# A minibinder against nicotinamide-nucleotide amidohydrolase PncC

The target was PncC from Alphaproteobacteria.

Target sequence: MHSELANKTLEAARRVNRTIATAESCTGGMVSAALTEIAGSSDVVVCGFTTYANSAKEMMLGVASETLAQHGAVSTEVAEQMARGAVARSDARTSVSITGIAGPGGSDFKPEGRVCFALFDEPTDTCLTETIEFGALGRTHVRCAARDHALGMLIRFFESQ

Starting binder: DDDDDDDSVIIIRKKVDDNYVELPLEYKGKSGRTIDAKIRARKENFDIEKALKLLLDAIKSAQ

Predicted starting complex, target first:
């Protein structure tokens, strides 16, 4: 199932001459794992950042501490900075970021199942952000849905190029 | 597809500054699932039909 999405993502990236970095939080590396499971993925996938703690988002991706303080980690503002940071801190030309609340329960006055995504494409200087309320699907299901959605974001963006 | 579109609110606001165009979109389906999406791109790279298709396709895939 997700191997089909991962393969489509890699094929779409190759068609438009793009490389990928991931910036993951709640998905814990699942997007990077899905992509790298496909043989030959190294011509597209540059690296994956798994920045679970806020301090890691700051240190590894350059997310501003003020942005984290003002908006919280689960926000389009942080997701955008994570995606931009993944490109700036690697040789990848396109990135996708994921930060959200897999559950159980909500966090910081935000509901369980809210996930924020960003895609940043350096060649076109384009940023796409999305906030999706998946709902209380259960921790594993929210994480899997977020992984699949992030792959879908990449596919749709590359196919639009 | 038909049911979600009929019960939904889509708000589109185009914002333009010196070098960039932003196209924010808000969707709330009858199931209660909400999607807030935004694309920001340079003016010379912006095609409104492609941007709208990208955002609307994201909504369809998330349902």
């Amino acid at each position: 199932m997700h191997s089909e999405l991962a393969n489509k993502t890699l094929e779409a990236a190759r068609r438009v001459n793009r490389t990928i970095a991931t910036a993951e939080s709640c998905t814990g590396g699942m997007v990077s794992a899905a992509l790298t499971e496909i043989a030959g993925s190294s011509d597209v996938v540059v690296c994956g950042f798994t920045t679970y703690a806020n301090s890691a988002k700051e240190m590894m991706l350059g997310v501003a501490s003020e942005t984290l303080a003002q908006h919280g980690a689960v926000s389009t503002e942080v997701a955008e900075q994570m995606a931009r940071g993944a490109v700036a801190r690697s040789d990848a030309r396109t990135s996708v970021s994921i930060t959200g609340i897999a559950g159980p329960g909500g966090s910081d006055f935000k509901p369980e199942g809210r996930v924020c995504f960003a895609l940043f494409d350096e060649p076109t200087d384009t940023c796409l952000t999305e906030t999706i309320e998946f709902g209380a699907l259960g921790r594993t299901h929210v994480r899997c849905a977020a992984r699949d959605h992030a792959l879908g974001m990449l596919i749709r963006f590359f196919e639009s190029q | 597809d038909d049911d979600d579109d009929d019960d939904s609110v889509i708000i589109i606001r185009k914002k333009v500054d010196d070098n960039y165009v932003e196209l924010p979109l808000e969707y709330k389906g009858k199931s209660g699932r909400t999607i807030d999406a935004k694309i920001r791109a340079r003016k010379e790279n912006f095609d409104i039909e492609k941007a709208l298709k990208l955002l609307l396709d994201a909504i369809k895939s998330a349902q």

All structures and binding outcomes here were predicted by computer, and none was measured.

## The pairing strand and the helix

The first mutant carried A37V/R40N/R42E. As long as these replacements were included, the binder was predicted to fall far short of the starting design, which remained the running best. Binder R42 had formed a salt bridge with target D125, and binder R40 had paired backbone to backbone with target C127. The mutant could not be placed reliably, but a glutamate facing D125 would plausibly be repelled.

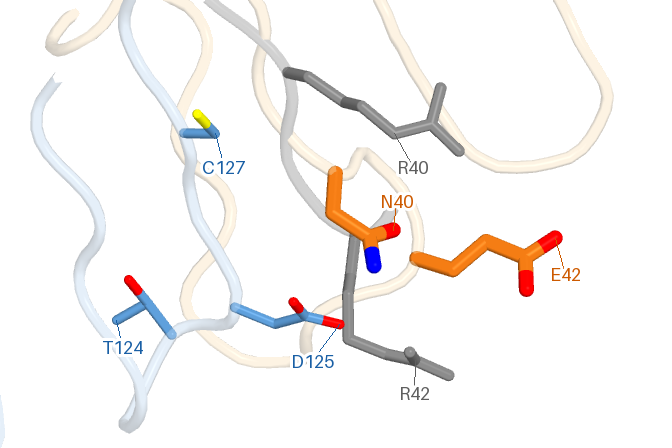
R40N/R42E overlaid on the earlier pose near target T124, D125 and C127, with old side chains gray, new ones orange and target residues blue. Each close-up shows one of several predicted models, with close polar atoms joined by dashes; the discussion ignores those that don't recur across predictions.

I35L/L54T seemed to diminish predicted affinity. Binder L35 kept the contact with target I132 and added E130. On the binder helix, however, L54 had rested against target R156 and F157, whereas T54 only grazed L128 and S160. The smaller, polar threonine probably gave up useful nonpolar contact.

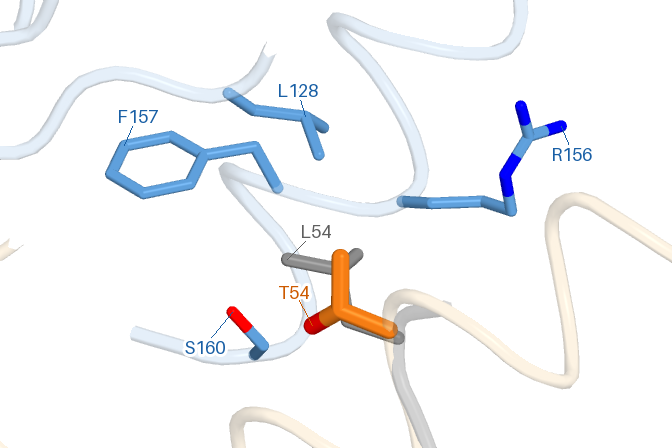
L54T with target L128, R156, F157 and S160.

The R40Y/D57Q mutant, set against the running best, was a weaker binder in the model. Tyrosine kept the backbone bond to target C127 and removed a positive charge near target R84. Binder Q57 settled against target R156, and binder I39 shifted from target T126 to L128. These contacts did not explain the decline.

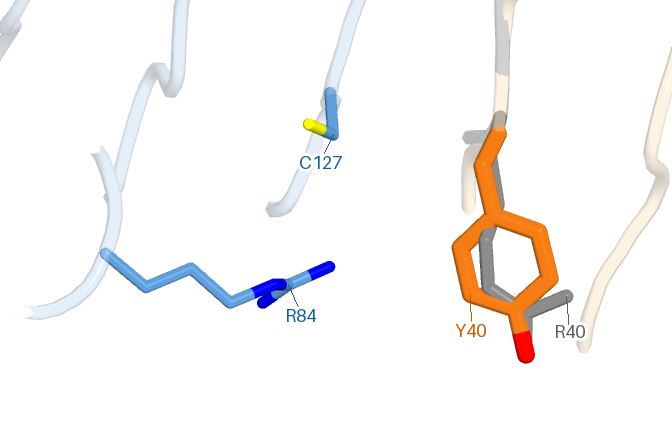
R40Y with target R84 and C127.

It seemed from the prediction that D36S/N45Y/S61I bound less strongly than the running best. Binder position 36 kept its backbone bond to target T131. Binder N45 and S61 had hydrogen-bonded to the target's T124 backbone and R156, respectively, and their bulkier successors merely leaned on those residues, perhaps a poor exchange.

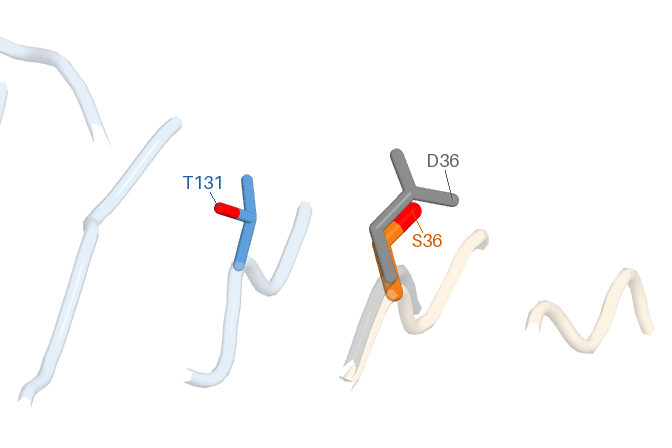
D36S with target T131.

Y20E/R33H likely disfavored complex formation, by a large computed margin. Binder Y20 had touched and hydrogen-bonded to target D125, where E20 now set one negative charge beside another. Binder H33 also lost the arginine's bond to the backbone of target E133. A new salt bridge from binder R40 to target E80 apparently could not compensate.

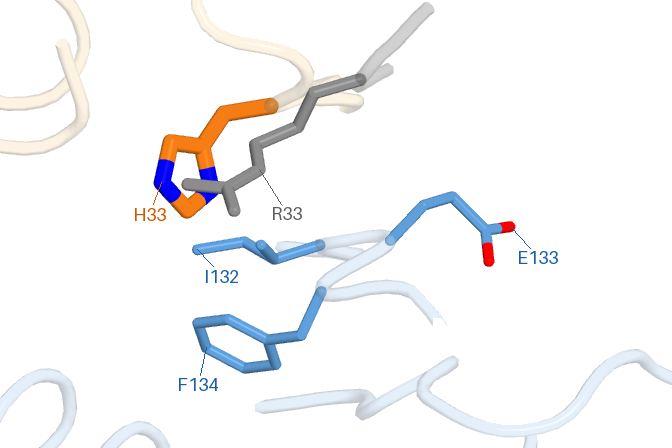
R33H with target I132, E133 and F134.

As long as K38H/D57E/A58L was included, the binder was expected to underperform the running best. Binder H38 stayed paired with target T129, while E57 and L58 pressed against target R156 and E130, respectively. Losses elsewhere may have mattered more: binder T34 gave up its backbone bond to target E133, I39 its contact with target T126, and S61 its hydrogen bond to target R156.

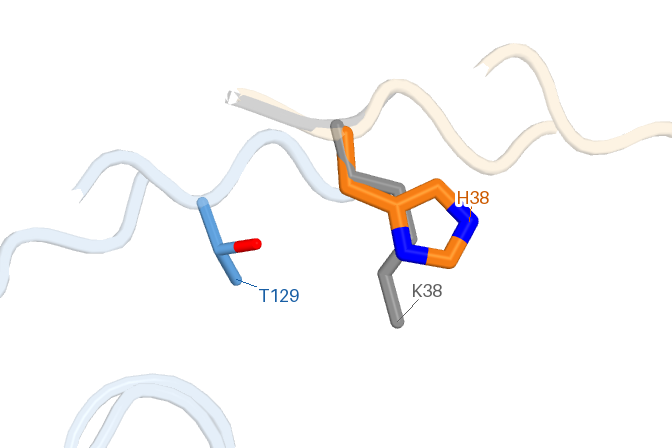
K38H with target T129.

## Strand side chains facing target T124 to E133

T34K/D36K/A37Q seemed to enhance predicted affinity, and this mutant became the running best. Binder A37 had scarcely reached target E130, but Q37 lay against it and formed a hydrogen bond. Both lysines preserved the backbone pairing, and K34 added packing against target E133. A more positive strand plausibly suited these target glutamates, though no single replacement could be credited.

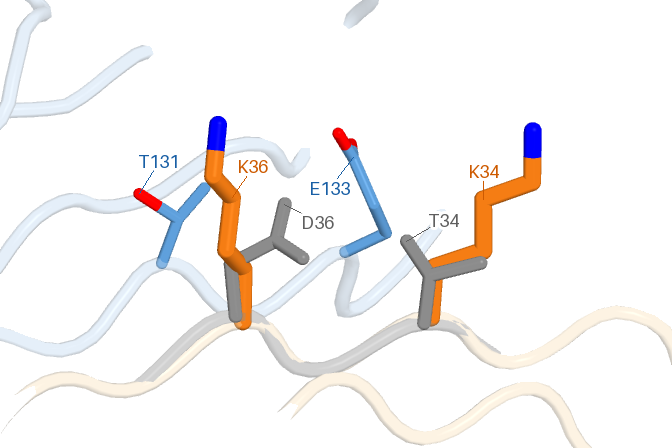
T34K/D36K with target T131 and E133.

The Q37H/R40W mutant, set against the new running best, was a far weaker binder in the prediction. It removed the glutamine that had bonded to target E130 and put a bulky ring opposite target C127. No dependable arrangement of the complex emerged, so the cause stayed unclear.

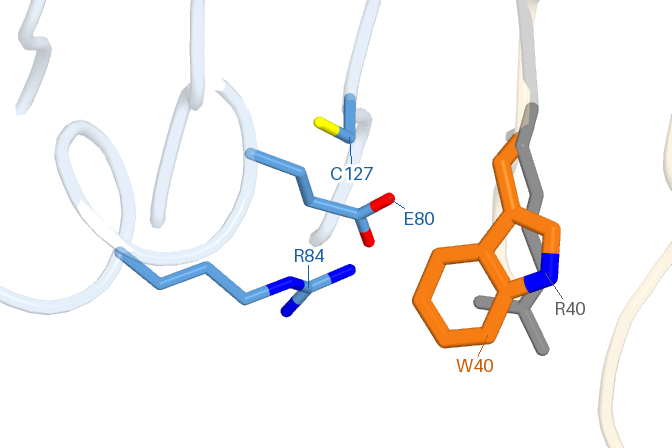
R40W with target E80, R84 and C127.

It seemed that K34Y/R42Y, as modelled, bound much less strongly than the running best. Binder K34 had lain against target E133, and binder R42 against target D125. The tyrosines' contacts could not be established, but neither could form a salt bridge, making the loss of the one to D125 a reasonable suspect.

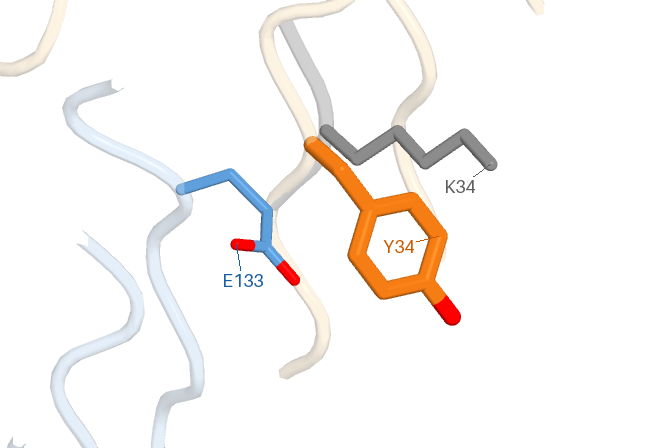
K34Y with target E133.

A41K/N45D likely disfavored complex formation, with a steep predicted drop. Binder K41 hydrogen-bonded to target T126, but D45 lost the asparagine's bond to the backbone of target T124. Binder R42, though unchanged, moved against T124 and lost its salt bridge to target D125. Replacing its neighbors was apparently enough to disturb that pair.

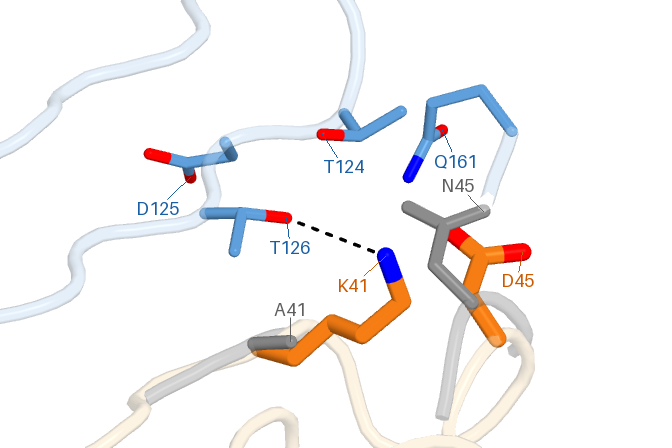
A41K/N45D with target T124, D125, T126 and Q161.

With K36P/Q37N included, the binder was predicted to track the running best closely, and the pair was not kept. Proline, which has no backbone NH, lost the pairing with target T131, and binder K34 and I35 lost contacts with target E133 and I132. New bonds may have compensated: binder N37 and Y27 reached the T131 backbone, and binder K30 engaged E133. N37 also still touched target E130.

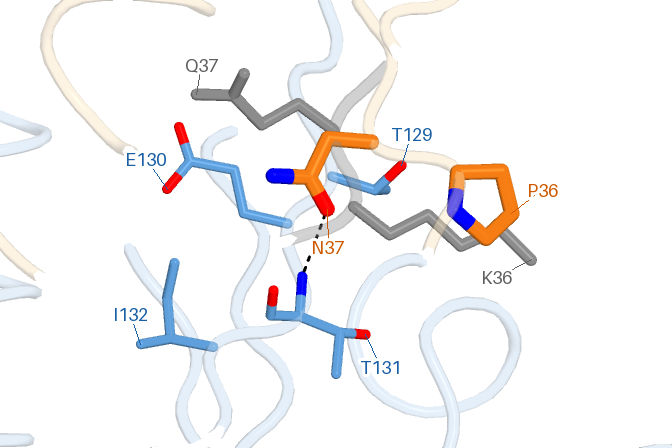
K36P/Q37N with target T129, E130, T131 and I132.

R40A/L55F seemed to diminish computed affinity sharply. Binder A40 retained the backbone bond to target C127. Binder L55 had brushed target L128, whereas F55 found no lasting contact, and its neighbor L54 shifted from target F157 to S160. Binder Q37 gained contact with L128. Either the altered helix packing or the missing arginine could have been responsible.

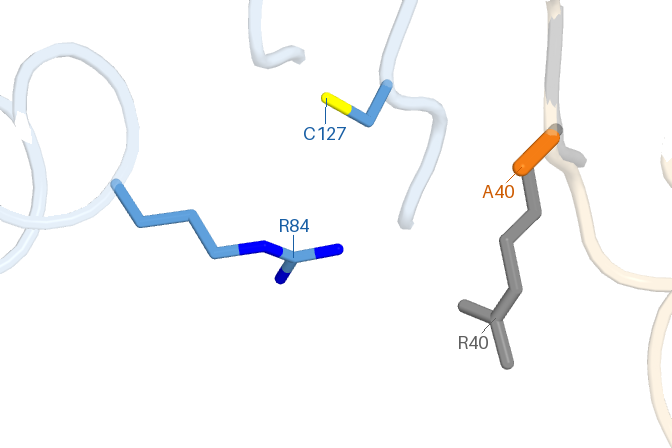
R40A with target R84 and C127.

## The helix face near target R156

The V21A/A58L mutant, set against the running best, was a stronger predicted binder and took its place. Binder position 21 made no sustained target contact before or after. Binder A58 had rested on target R156, while L58 spread across target E130, H149, M153 and R156, and binder I39 added target L128. Better filling of this surface was the likely benefit. A58L had also appeared in the weaker K38H/D57E/A58L mutant, however, so the accompanying residues seemed to matter.

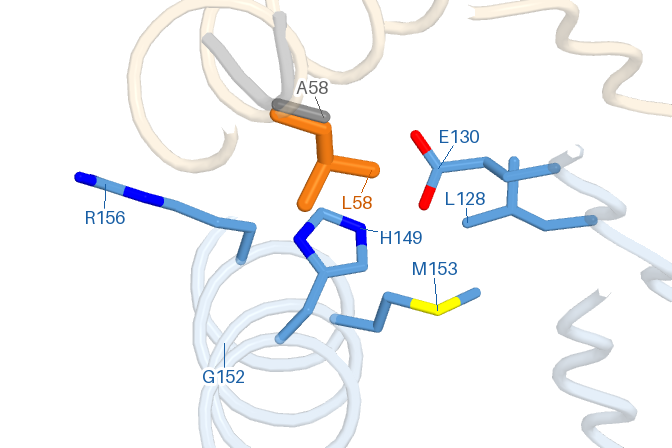
A58L with target L128, E130, H149, G152, M153 and R156.

It seemed from the model that D2M/D57E bound about as strongly as the running best, which was retained. Binder position 2 stayed out of the interface. The longer E57 lay against target R156, which D57 had only skimmed, but the closer contact brought no evident gain.

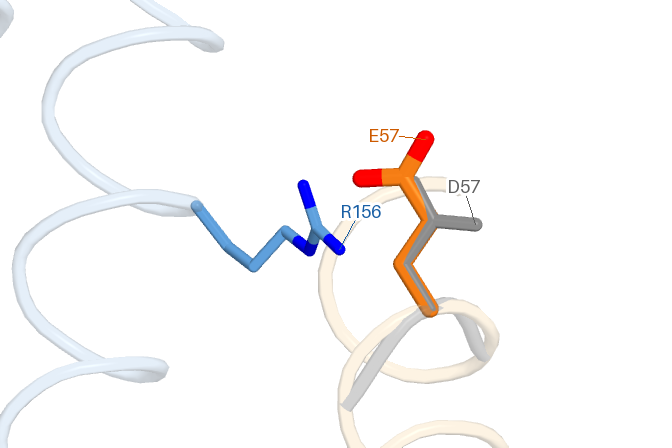
D57E with target R156.

## The two ends of the pairing strand

R33V/A41E/R42Y likely disfavored complex formation, and the predicted loss was large. Binder R33 had covered target I132 and F134 and bonded to the F134 backbone, while binder A41 and R42 had met target T126 and D125. The mutant's placement was uncertain. Removing both arginines and adding an acid near D125 may have loosened both ends of the strand.

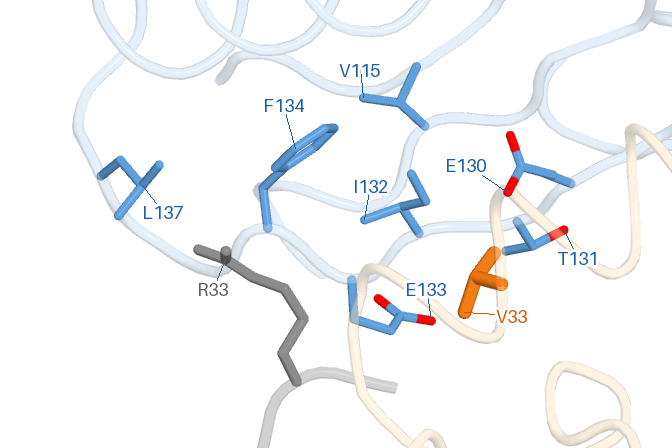
R33V overlaid on the earlier pose near target I132, E133, F134 and L137.

As long as R40H/R42I/L54I was included, the binder was expected to trail the running best badly. These replacements removed the salt-bridge partner of target D125, changed the residue opposite target C127 and reshaped the side chain lying on target R156 and F157. With no trustworthy bound structure, their effects could not be separated.

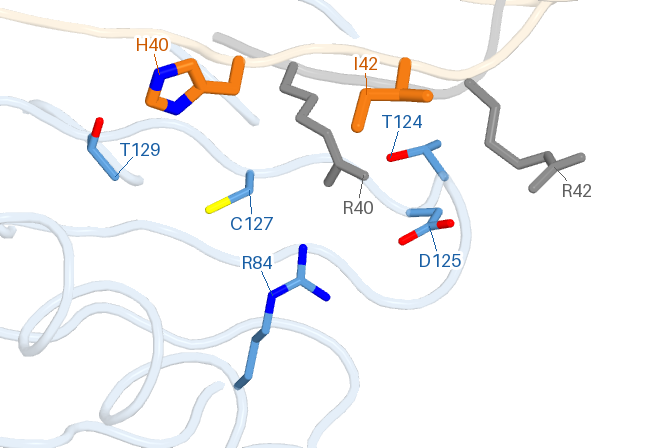
R40H/R42I overlaid on the earlier pose near target R84, D125 and C127.

A41T/S61A seemed to leave predicted affinity intact and was not carried forward. Binder T41 kept the alanine's contact with target T126 and added hydrogen bonds to it and to the target T124 backbone. Binder position 61 only grazed target R156 as either serine or alanine. Small side chains appeared acceptable at both sites.

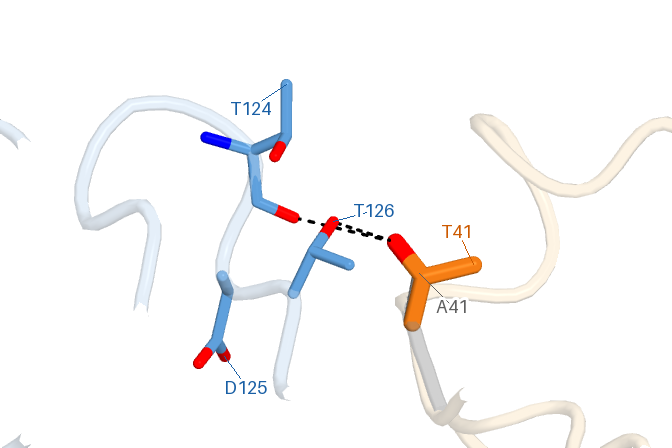
A41T with target T124, D125 and T126.

The K34V/D57E mutant, set against the running best, was an equivalent binder by computation and did not displace it. Binder V34 kept both the backbone bond and the packing with target E133, and binder E57 again met target R156. This suggested that position 34 did not need a positive charge.

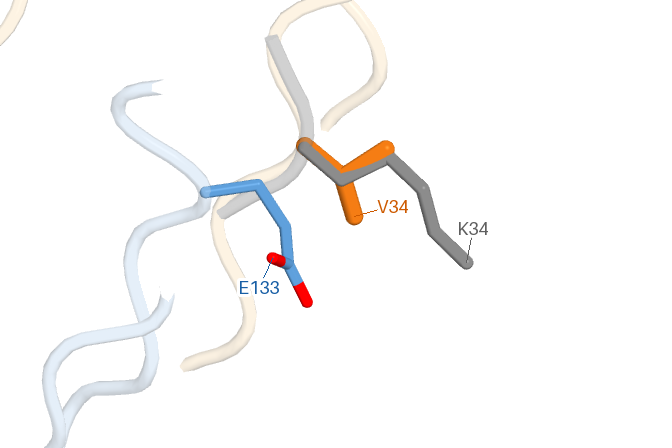
K34V with target E133.

It seemed that I39V/A41L, as predicted, bound far less strongly than the running best. Binder I39 had spanned target T126 and L128, with binder A41 also against T126. No reliable binding mode was found. Valine may have left a gap, or leucine may have crowded a site that accepted alanine and threonine.

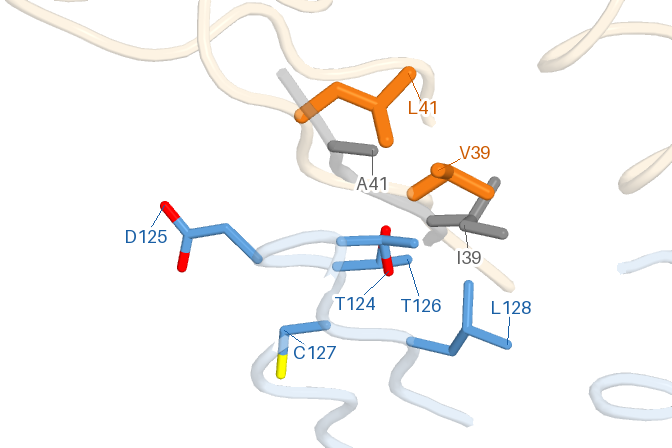
I39V/A41L with target T124, D125, T126, C127 and L128.

## The whole interface

The overall best design carried V21A/T34K/D36K/A37Q/A58L. It was predicted to bind far better than the starting design, with a confidently modelled interface.

Final binder: DDDDDDDSVIIIRKKVDDNYAELPLEYKGKSGRKIKQKIRARKENFDIEKALKLLLDLIKSAQ

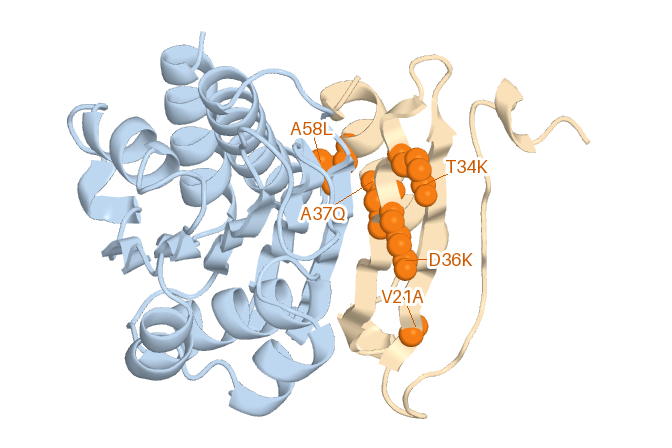
The final complex, with the target pale blue, the binder pale orange and side chains that differ from the start as orange spheres.

The predictions favored a binder strand whose positions 34, 36, 38 and 40 paired through their backbones with target E133, T131, T129 and C127. Around this pairing, they favored glutamine at binder position 37 to bond with target E130, nonpolar side chains at 35 and 39, and a small residue at 41. Binder R33 held one end near target F134. At the other, binder Y20 and R42 engaged target D125, and binder N45 bonded to target T124. On the binder helix, the preference was for leucine at 54, against target R156 and F157, and at 58, against target E130, H149, M153 and R156. Binder positions 34, 57 and 61 allowed some variation.

The predictions argued against acidic residues near target D125, long side chains at binder position 41, a small polar residue at 54 and any loss of binder R42. Every mutant lacking binder R40 also fared worse, although its nearness to the positive target R84 would have suggested otherwise. Because replacements always came in groups, these preferences for individual positions remained inferences.